The target is a DUF917 family protein.

Target sequence: MKKLSIQDLRDTVVGATLLGSGGGGSPDNGMKLVDEIAKIKKEVNLADPNEVPDTEYVAMVAGMGSPAALKEKGFGPEGIYAFEGLQKVYGWIGVNFKLVMPCETGGFNTITPIYVAAVKGLDVVDADGTGGRAVPELGTTLYYLYGIPTSPIVLADRNGNLVVGWTKDPMDAPLAEEIGRYVVTAFGMLAGLGTWVATGNQVKSCLEPGVVWKSREVGRAIREAKVKGKDLVAEVVTVLKGY

Starting minibinder: MTKKEKLEKFGDELIEKAKNSKDKEEVEKLIKEFEEFLKENGIDEYSFDALGVIARFVDIILEIEKYYN

Predicted structure:
């Protein structure tokens, strides 16, 4: 299992910002989450999809809300509370989550599950359902394409208020997204999100591998280009050609 | 306009020109124009706003190298 140092996490924020083309939330808030991780851990474990047992459950966690609310309030325990809500539901069927994964590539949301992992003592699975991109709509993801349901959808605010929802058709991602937007509005335009629980088999067969590590490699290349005075675009292109 | 707004506007103009090019060398010239703009306006090339534009140039270069080299 790979290990992500604090510097690796800073590189990941930078690389994920480039790869997400500015989507996936504020990288300044991603860096603030890395600072919080640094207070409690020296490193976080990153599992390749092939290291995940086929029957193991993986929770997806993210932050959801407006850029203005994220900038004004920062992101605190919302992701922790969303994970705990999802764990509460899955605890009823005997599932104890050991693994989390990101929803999308971006300066903030690539880090969000890593922060939850650091706080909760979990490992991060190196995959997402967006193919290493920021998500514009829930219905355009690999989760939707491969039949991984959005129900239960869990939303939590910083005060620990929790909404857990099911749509009648658990594949109705547009409806889940619409309900989620109203919940986020009620929570002051910022919430933690938990959904898209996948098995290790689904992660390996349906999702895009290596997205966190790729972000780290791009971020490292950017940092080294700055330090060594190299051509930034050329160095990033060289790294990305290897993928 | 703020520095961010100037950056986004100028970046969009250069990216539009780069999208219409099939010549890697022409795109590299546009990247140098962008870098000069950053220097002239005191904008850090490694800032997140500048990296957003750099990312779009990187995508164009990769597309050209895939289909025309």
């Amino acid at each position: 299992m790979k290990k992500l140092s604090i510097q690796d996490l800073r590189d990941t924020v930078v690389g994920a910002t480039l790869l997400g083309s500015g989507g996936g939330g504020s990288p300044d808030n991603g860096m603030k989450l890395v600072d919080e991780i640094a207070k409690i851990k020296k490193e976080v474990n990153l599992a390749d999809p092939n290291e995940v047992p086929d029957t193991e459950y993986v929770a997806m966690v993210a932050g959801m809300g407006s850029p203005a609310a994220l900038k004004e309030k920062g992101f605190g325990p919302e992701g922790i509370y969303a994970f705990e809500g999802l764990q509460k539901v899955y605890g009823w069927i005997g599932v104890n989550f050991k693994l989390v994964m990101p929803c999308e590539t971006g300066g903030f949301n690539t880090i969000t599950p890593i922060y939850v992992a650091a706080v909760k003592g979990l490992d991060v699975v190196d995959a997402d359902g967006t193919g290493g991109r920021a998500v514009p709509e829930l219905g355009t993801t690999l989760y939707y394409l491969y039949g991984i349901p959005t129900s239960p959808i869990v939303l939590a605010d910083r005060n620990g208020n929790l909404v857990v929802g099911w749509t009648k058709d658990p594949m109705d991602a547009p409806l889940a997204e619409e309900i989620g937007r109203y919940v986020v509005t009620a929570f002051g335009m910022l919430a933690g999100l938990g959904t898209w629980v996948a098995t290790g088999n689904q992660v390996k067969s349906c999702l895009e591998p290596g997205v966190v590590w790729k972000s780290r490699e791009v971020g490292r290349a950017i940092r080294e280009a700055k330090v060594k005075g190299k051509d930034l675009v050329a160095e990033v292109v060289t790294v990305l050609k290897g993928y | 306009m703020t520095k961010k707004e100037k950056l986004e506007k100028f970046g969009d103009e250069l990216i539009e020109k780069a999208k219409n090019s099939k010549d890697k060398e022409e795109v590299e010239k546009l990247i140098k124009e962008f870098e000069e703009f950053l220097k002239e306006n005191g904008i850090d090339e490694y800032s997140f706003d500048a990296l957003g534009v750099i990312a779009r140039f990187v995508d164009i270069i990769l597309e050209i190298e895939k289909y025309y080299n």

Every structure here is a model, and every binding outcome is a prediction drawn from it rather than a measurement.

Binding-wise, the E65R variant is predicted to be severely impaired relative to the starting design. E65, on the binder's third helix, forms a salt bridge with target K241. Arginine reverses the charge and only grazes K241 and nearby V237, so the likely cost is trading an attraction for a repulsion.

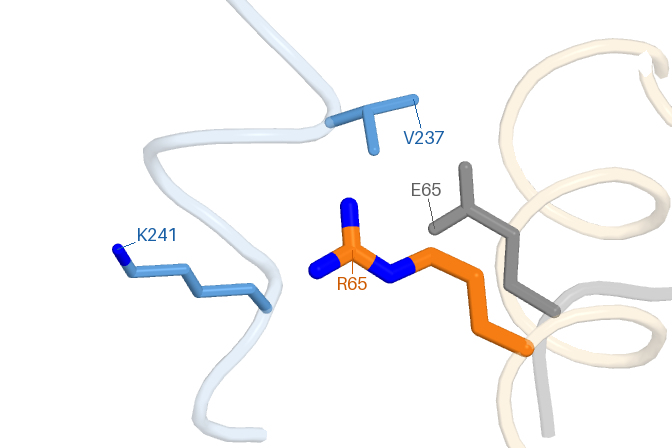
E65R beside target V237 and K241, with the old side chain in gray, the new one in orange and target residues in blue. The close-ups each come from a single predicted structure, whose polar contacts are dashed; the text follows the consensus of the predictions, so the two can differ.

L62A on the target: probable impairment, and a large one. A turn earlier on the same helix, binder L62 rests against target L240. Alanine loses that contact and just brushes target V237, presumably leaving a gap where two nonpolar side chains met.

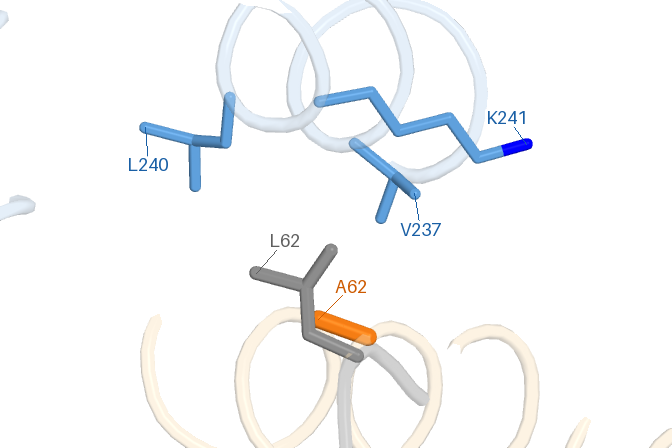
L62A with target V237, L240 and K241.

Against the running best, still the starting design, V58N likely loses heavily on binding. Binder V58 sits midway along the third helix, nestled among target V233, V236 and V237. The variant cannot be placed reliably on the target, so there are no new contacts to read, but a polar amide would find few hydrogen-bond partners among these valines.

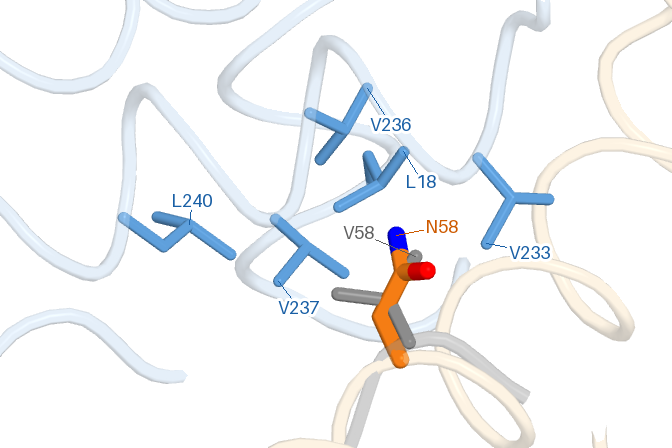
V58N with target L18, V233, V236, V237 and L240.

G52M/I54V renders the binder more potent at binding the target, according to the prediction. Both positions lie on the third helix. Glycine 52 has no consistent partner, whereas methionine reaches target T17, S21 and G22. At position 54, the shorter valine keeps target L232 and gives up V233. The added surface from the flexible methionine is a plausible source of the gain, though the mutations arrive together. Both carry forward into the running best.

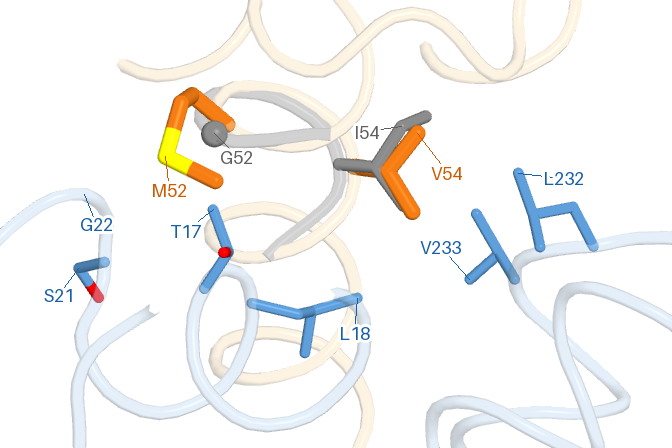
G52M/I54V with target T17, L18, S21, G22, L232 and V233.

Once E45R/V58A is introduced, the modeled interaction with the target weakens. In the binder's loop, E45 leans on target L232, which arginine hardly reaches. Alanine 58 keeps only V236 from the target's valine cluster. The surroundings shift too: binder V54 and F57 pick up target V233, binder M52 trades target G22 for L18, and binder Y46 loses target I222. An underfilled valine cluster could explain the decline, but either mutation may contribute.

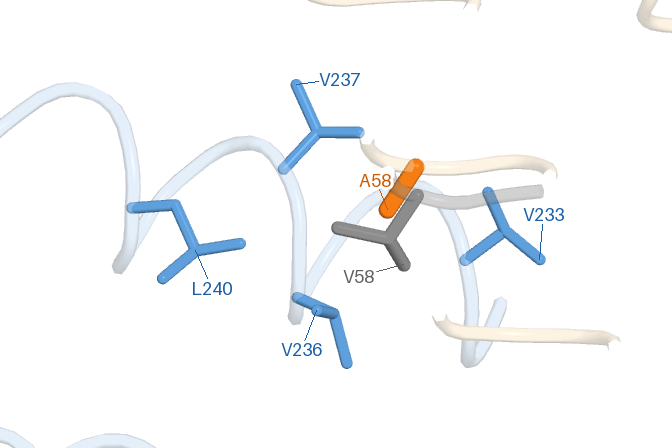
V58A with target V233, V236, V237 and L240.

V58M vs. the running best on predicted binding: a large advantage to the running best. Valine's contacts with target V233, V236 and V237 give way to a model with no dependable binding arrangement. Methionine is nonpolar too, so hydrophobicity alone seems insufficient. Together with the asparagine and alanine variants, this suggests a site suited to valine's compact, branched shape.

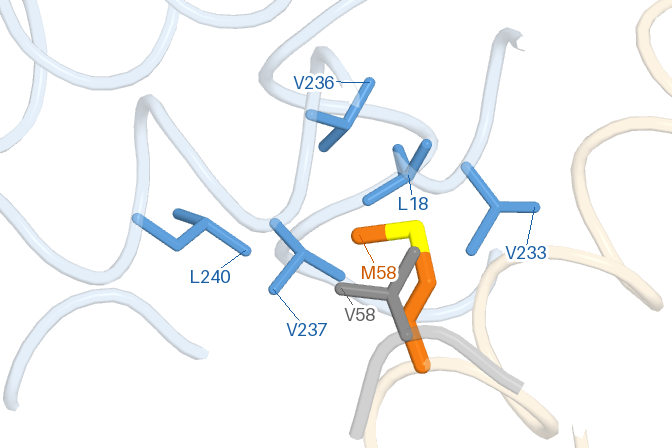
V58M with target L18, V233, V236, V237 and L240.

Binding-wise, the Y46W/E65D variant is computed to be impaired. Binder loop residue Y46 lies against target I222, K226 and L232, and tryptophan keeps these while adding A225. Aspartate 65 preserves the salt bridge with target K241 and also presses against it. However, binder K24 now sits near that same positive lysine, and binder E45 loses target L232. These side effects may outweigh the added contacts, though neither mutation can be singled out.

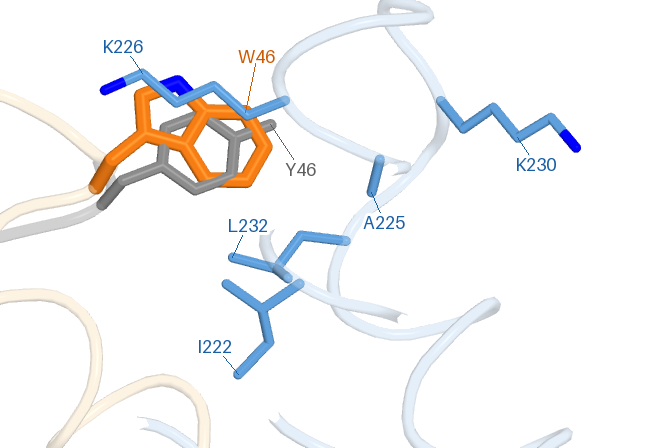
Y46W with target I222, A225, K226, K230 and L232.

E45Q/V54I on the target: probably a wash. Glutamine 45 loosens the contact with target L232, while restoring isoleucine 54 recovers target V233. Binder Y46 also gains a hydrogen bond to the backbone of target K226, and binder E65 settles against target K241. The tie hints that methionine drove the earlier G52M/I54V gain, although E45Q could be masking an effect at position 54. The running best keeps E45 and V54.

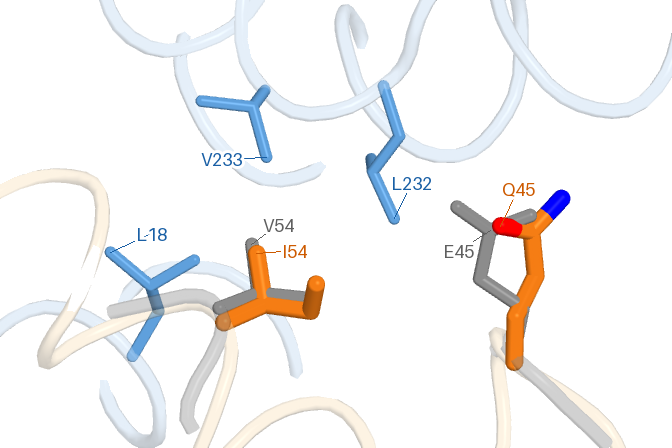
E45Q/V54I with target L18, L232 and V233.

Against the running best, V54A/E65L is expected to lose on binding by a wide margin. Alanine trims the side chain that meets target L232, and leucine removes the charge that pairs with target K241. The model gives no trustworthy placement. Losing the salt bridge would fit the E65R result, but reduced packing at position 54 may matter as well.

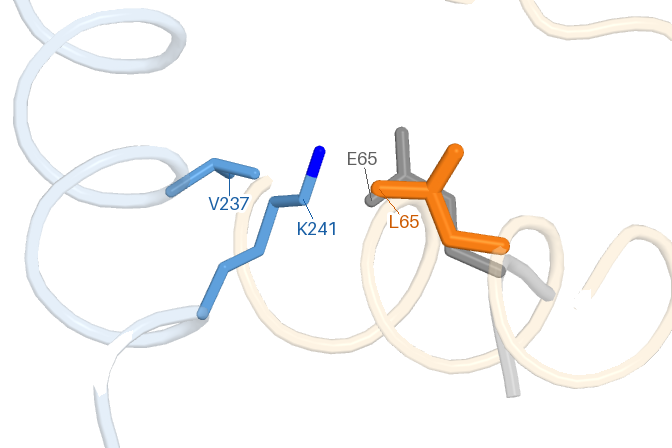
E65L with target V237 and K241.

I61F renders the binder far less potent in its predicted binding. On the third helix, isoleucine and phenylalanine both contact target V237, so the contacts do not explain the drop. One possibility is that a broad, rigid ring fits this spot less comfortably than an aliphatic side chain.

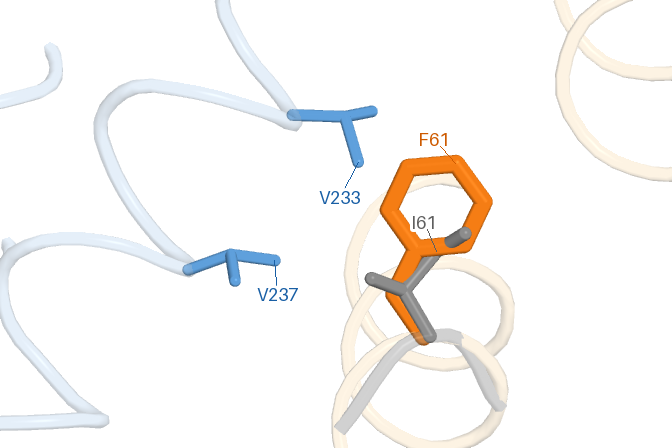
I61F with target V233 and V237.

Once Y46F is introduced, the computed interaction persists essentially unaltered. The ring stays against target K226 and L232 and exchanges I222 for A225. Tyrosine's hydroxyl therefore looks dispensable, with the ring probably doing the work in this loop. Y46 remains in the running best.

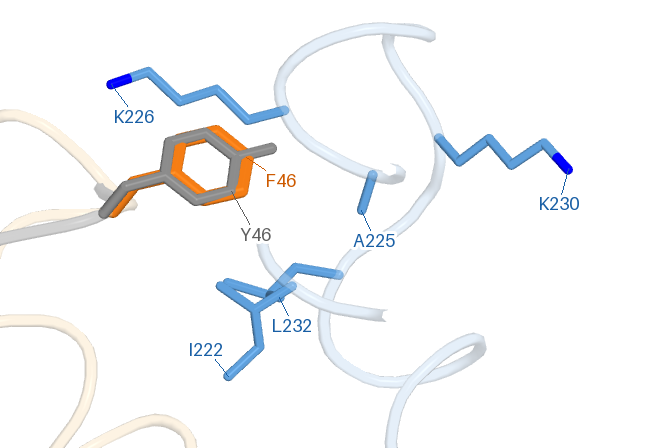
Y46F with target I222, A225, K226, K230 and L232.

F48Y vs. the running best on modeled binding: advantage to the running best. Near the start of the third helix, binder F48 touches target V14, T17 and P27, and tyrosine retains only the latter two. Unlike position 46, this site appears sensitive to a hydroxyl, perhaps because accommodating the polar group moves the ring off the target's nonpolar V14.

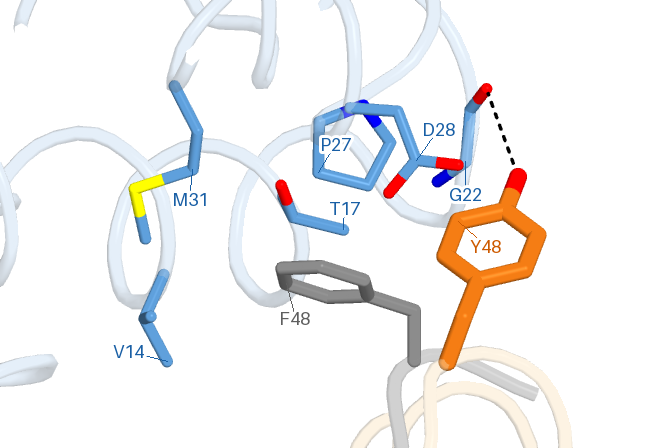
F48Y with target V14, T17, G22, P27, D28 and M31.

Binding-wise, the E45R/L51Y variant is predicted to be greatly impaired. In the running best, binder E45 meets target L232, and L51 on the third helix meets target I222. No convincing complex emerges for the variant. Tyrosine may be too bulky for leucine's place, but E45R also appeared in an earlier losing pair, so the blame cannot be assigned.

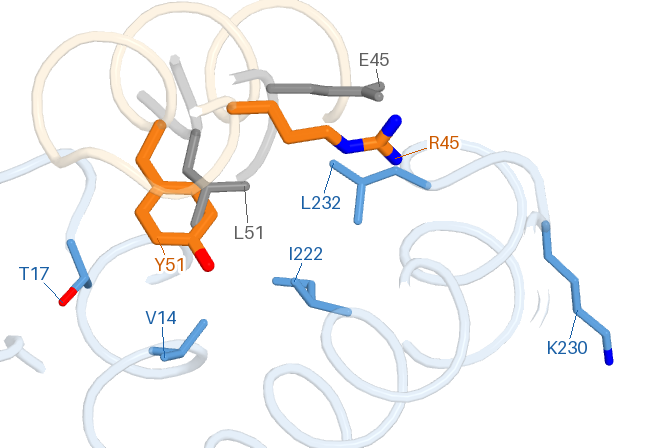
E45R/L51Y with target V14, T17, I222, K230 and L232.

L51D/E65Y on the target: a steep impairment is predicted. Aspartate puts a charge where leucine touched the target's nonpolar I222, and tyrosine removes the acidic partner of target K241. Either could be costly, though this is inference from the old contacts, since the variant's position on the target is uncertain.

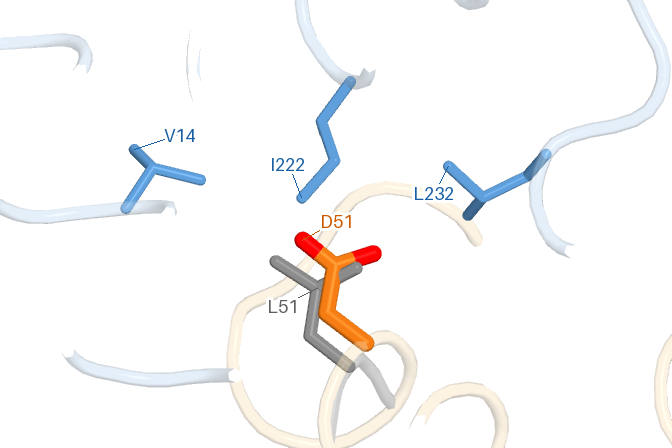
L51D, laid onto the earlier design's pose, with target V14, I222 and L232.

Against the running best, A55G likely wins on predicted binding. Alanine 55, on the third helix, sits against target L18, while glycine only skims L18 and S21. Elsewhere, binder F48 gains target V13 and D28 and binder M52 gains target P27, although binder V58 loses target V233. Glycine usually costs a helix some stability, but removing the methyl group may let this end of the helix settle closer to the target. A55G is carried forward.

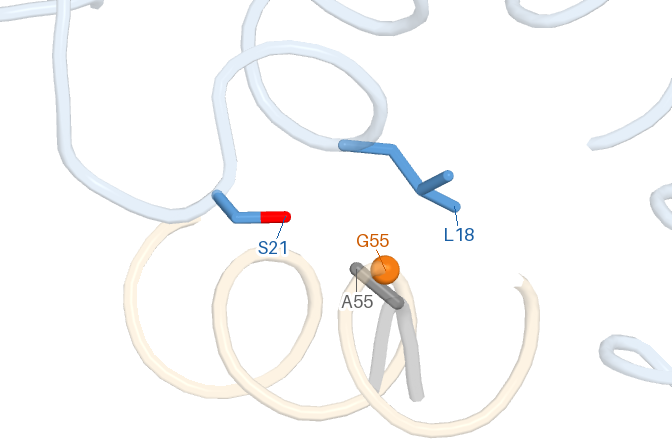
A55G with target L18 and S21.

The best design overall is G52M/I54V/A55G, which is predicted to bind far better than the start and has a confidently modeled interface.

Final sequence: MTKKEKLEKFGDELIEKAKNSKDKEEVEKLIKEFEEFLKENGIDEYSFDALMVVGRFVDIILEIEKYYN

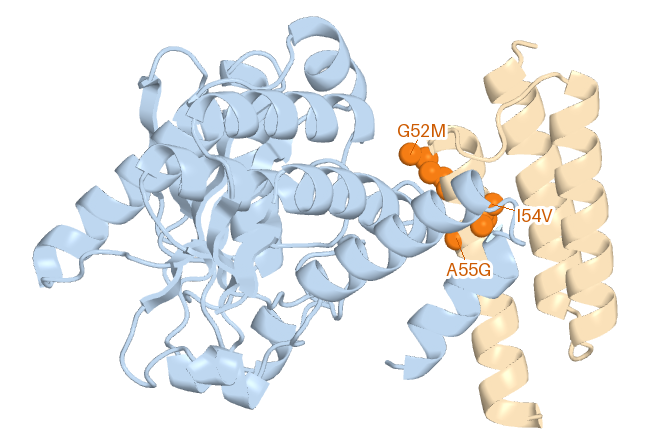
The final complex, with the target in pale blue, the binder in pale orange and side chains that differ from the start as orange spheres.

For this target, the predictions favor a binder helix with a closely fitted nonpolar face. Binder V58, I61 and L62 cover target V236, V237 and L240, and all seem to need aliphatic side chains of about their present size. Toward the helix's start, the favored combination is phenylalanine at 48, methionine at 52 and glycine at 55, which brings the two large side chains onto the surface around target T17 and P27. Leucine at 51 covers target I222, and either valine or isoleucine at 54 appears acceptable against target L232.

At the edges, the predictions favor a tyrosine or phenylalanine ring at binder position 46 and a glutamate at 65 to pair with target K241. Binder D59 also forms a salt bridge with target R133 in the final model, though no variant tests it. The clearest things to avoid are a positive charge at 65, a polar or longer side chain at 58, phenylalanine at 61, truncation at 62 and a hydroxyl on the ring at 48. Tryptophan at 46, arginine at 45 and tyrosine or aspartate at 51 also look unpromising, but that evidence comes only from paired mutations.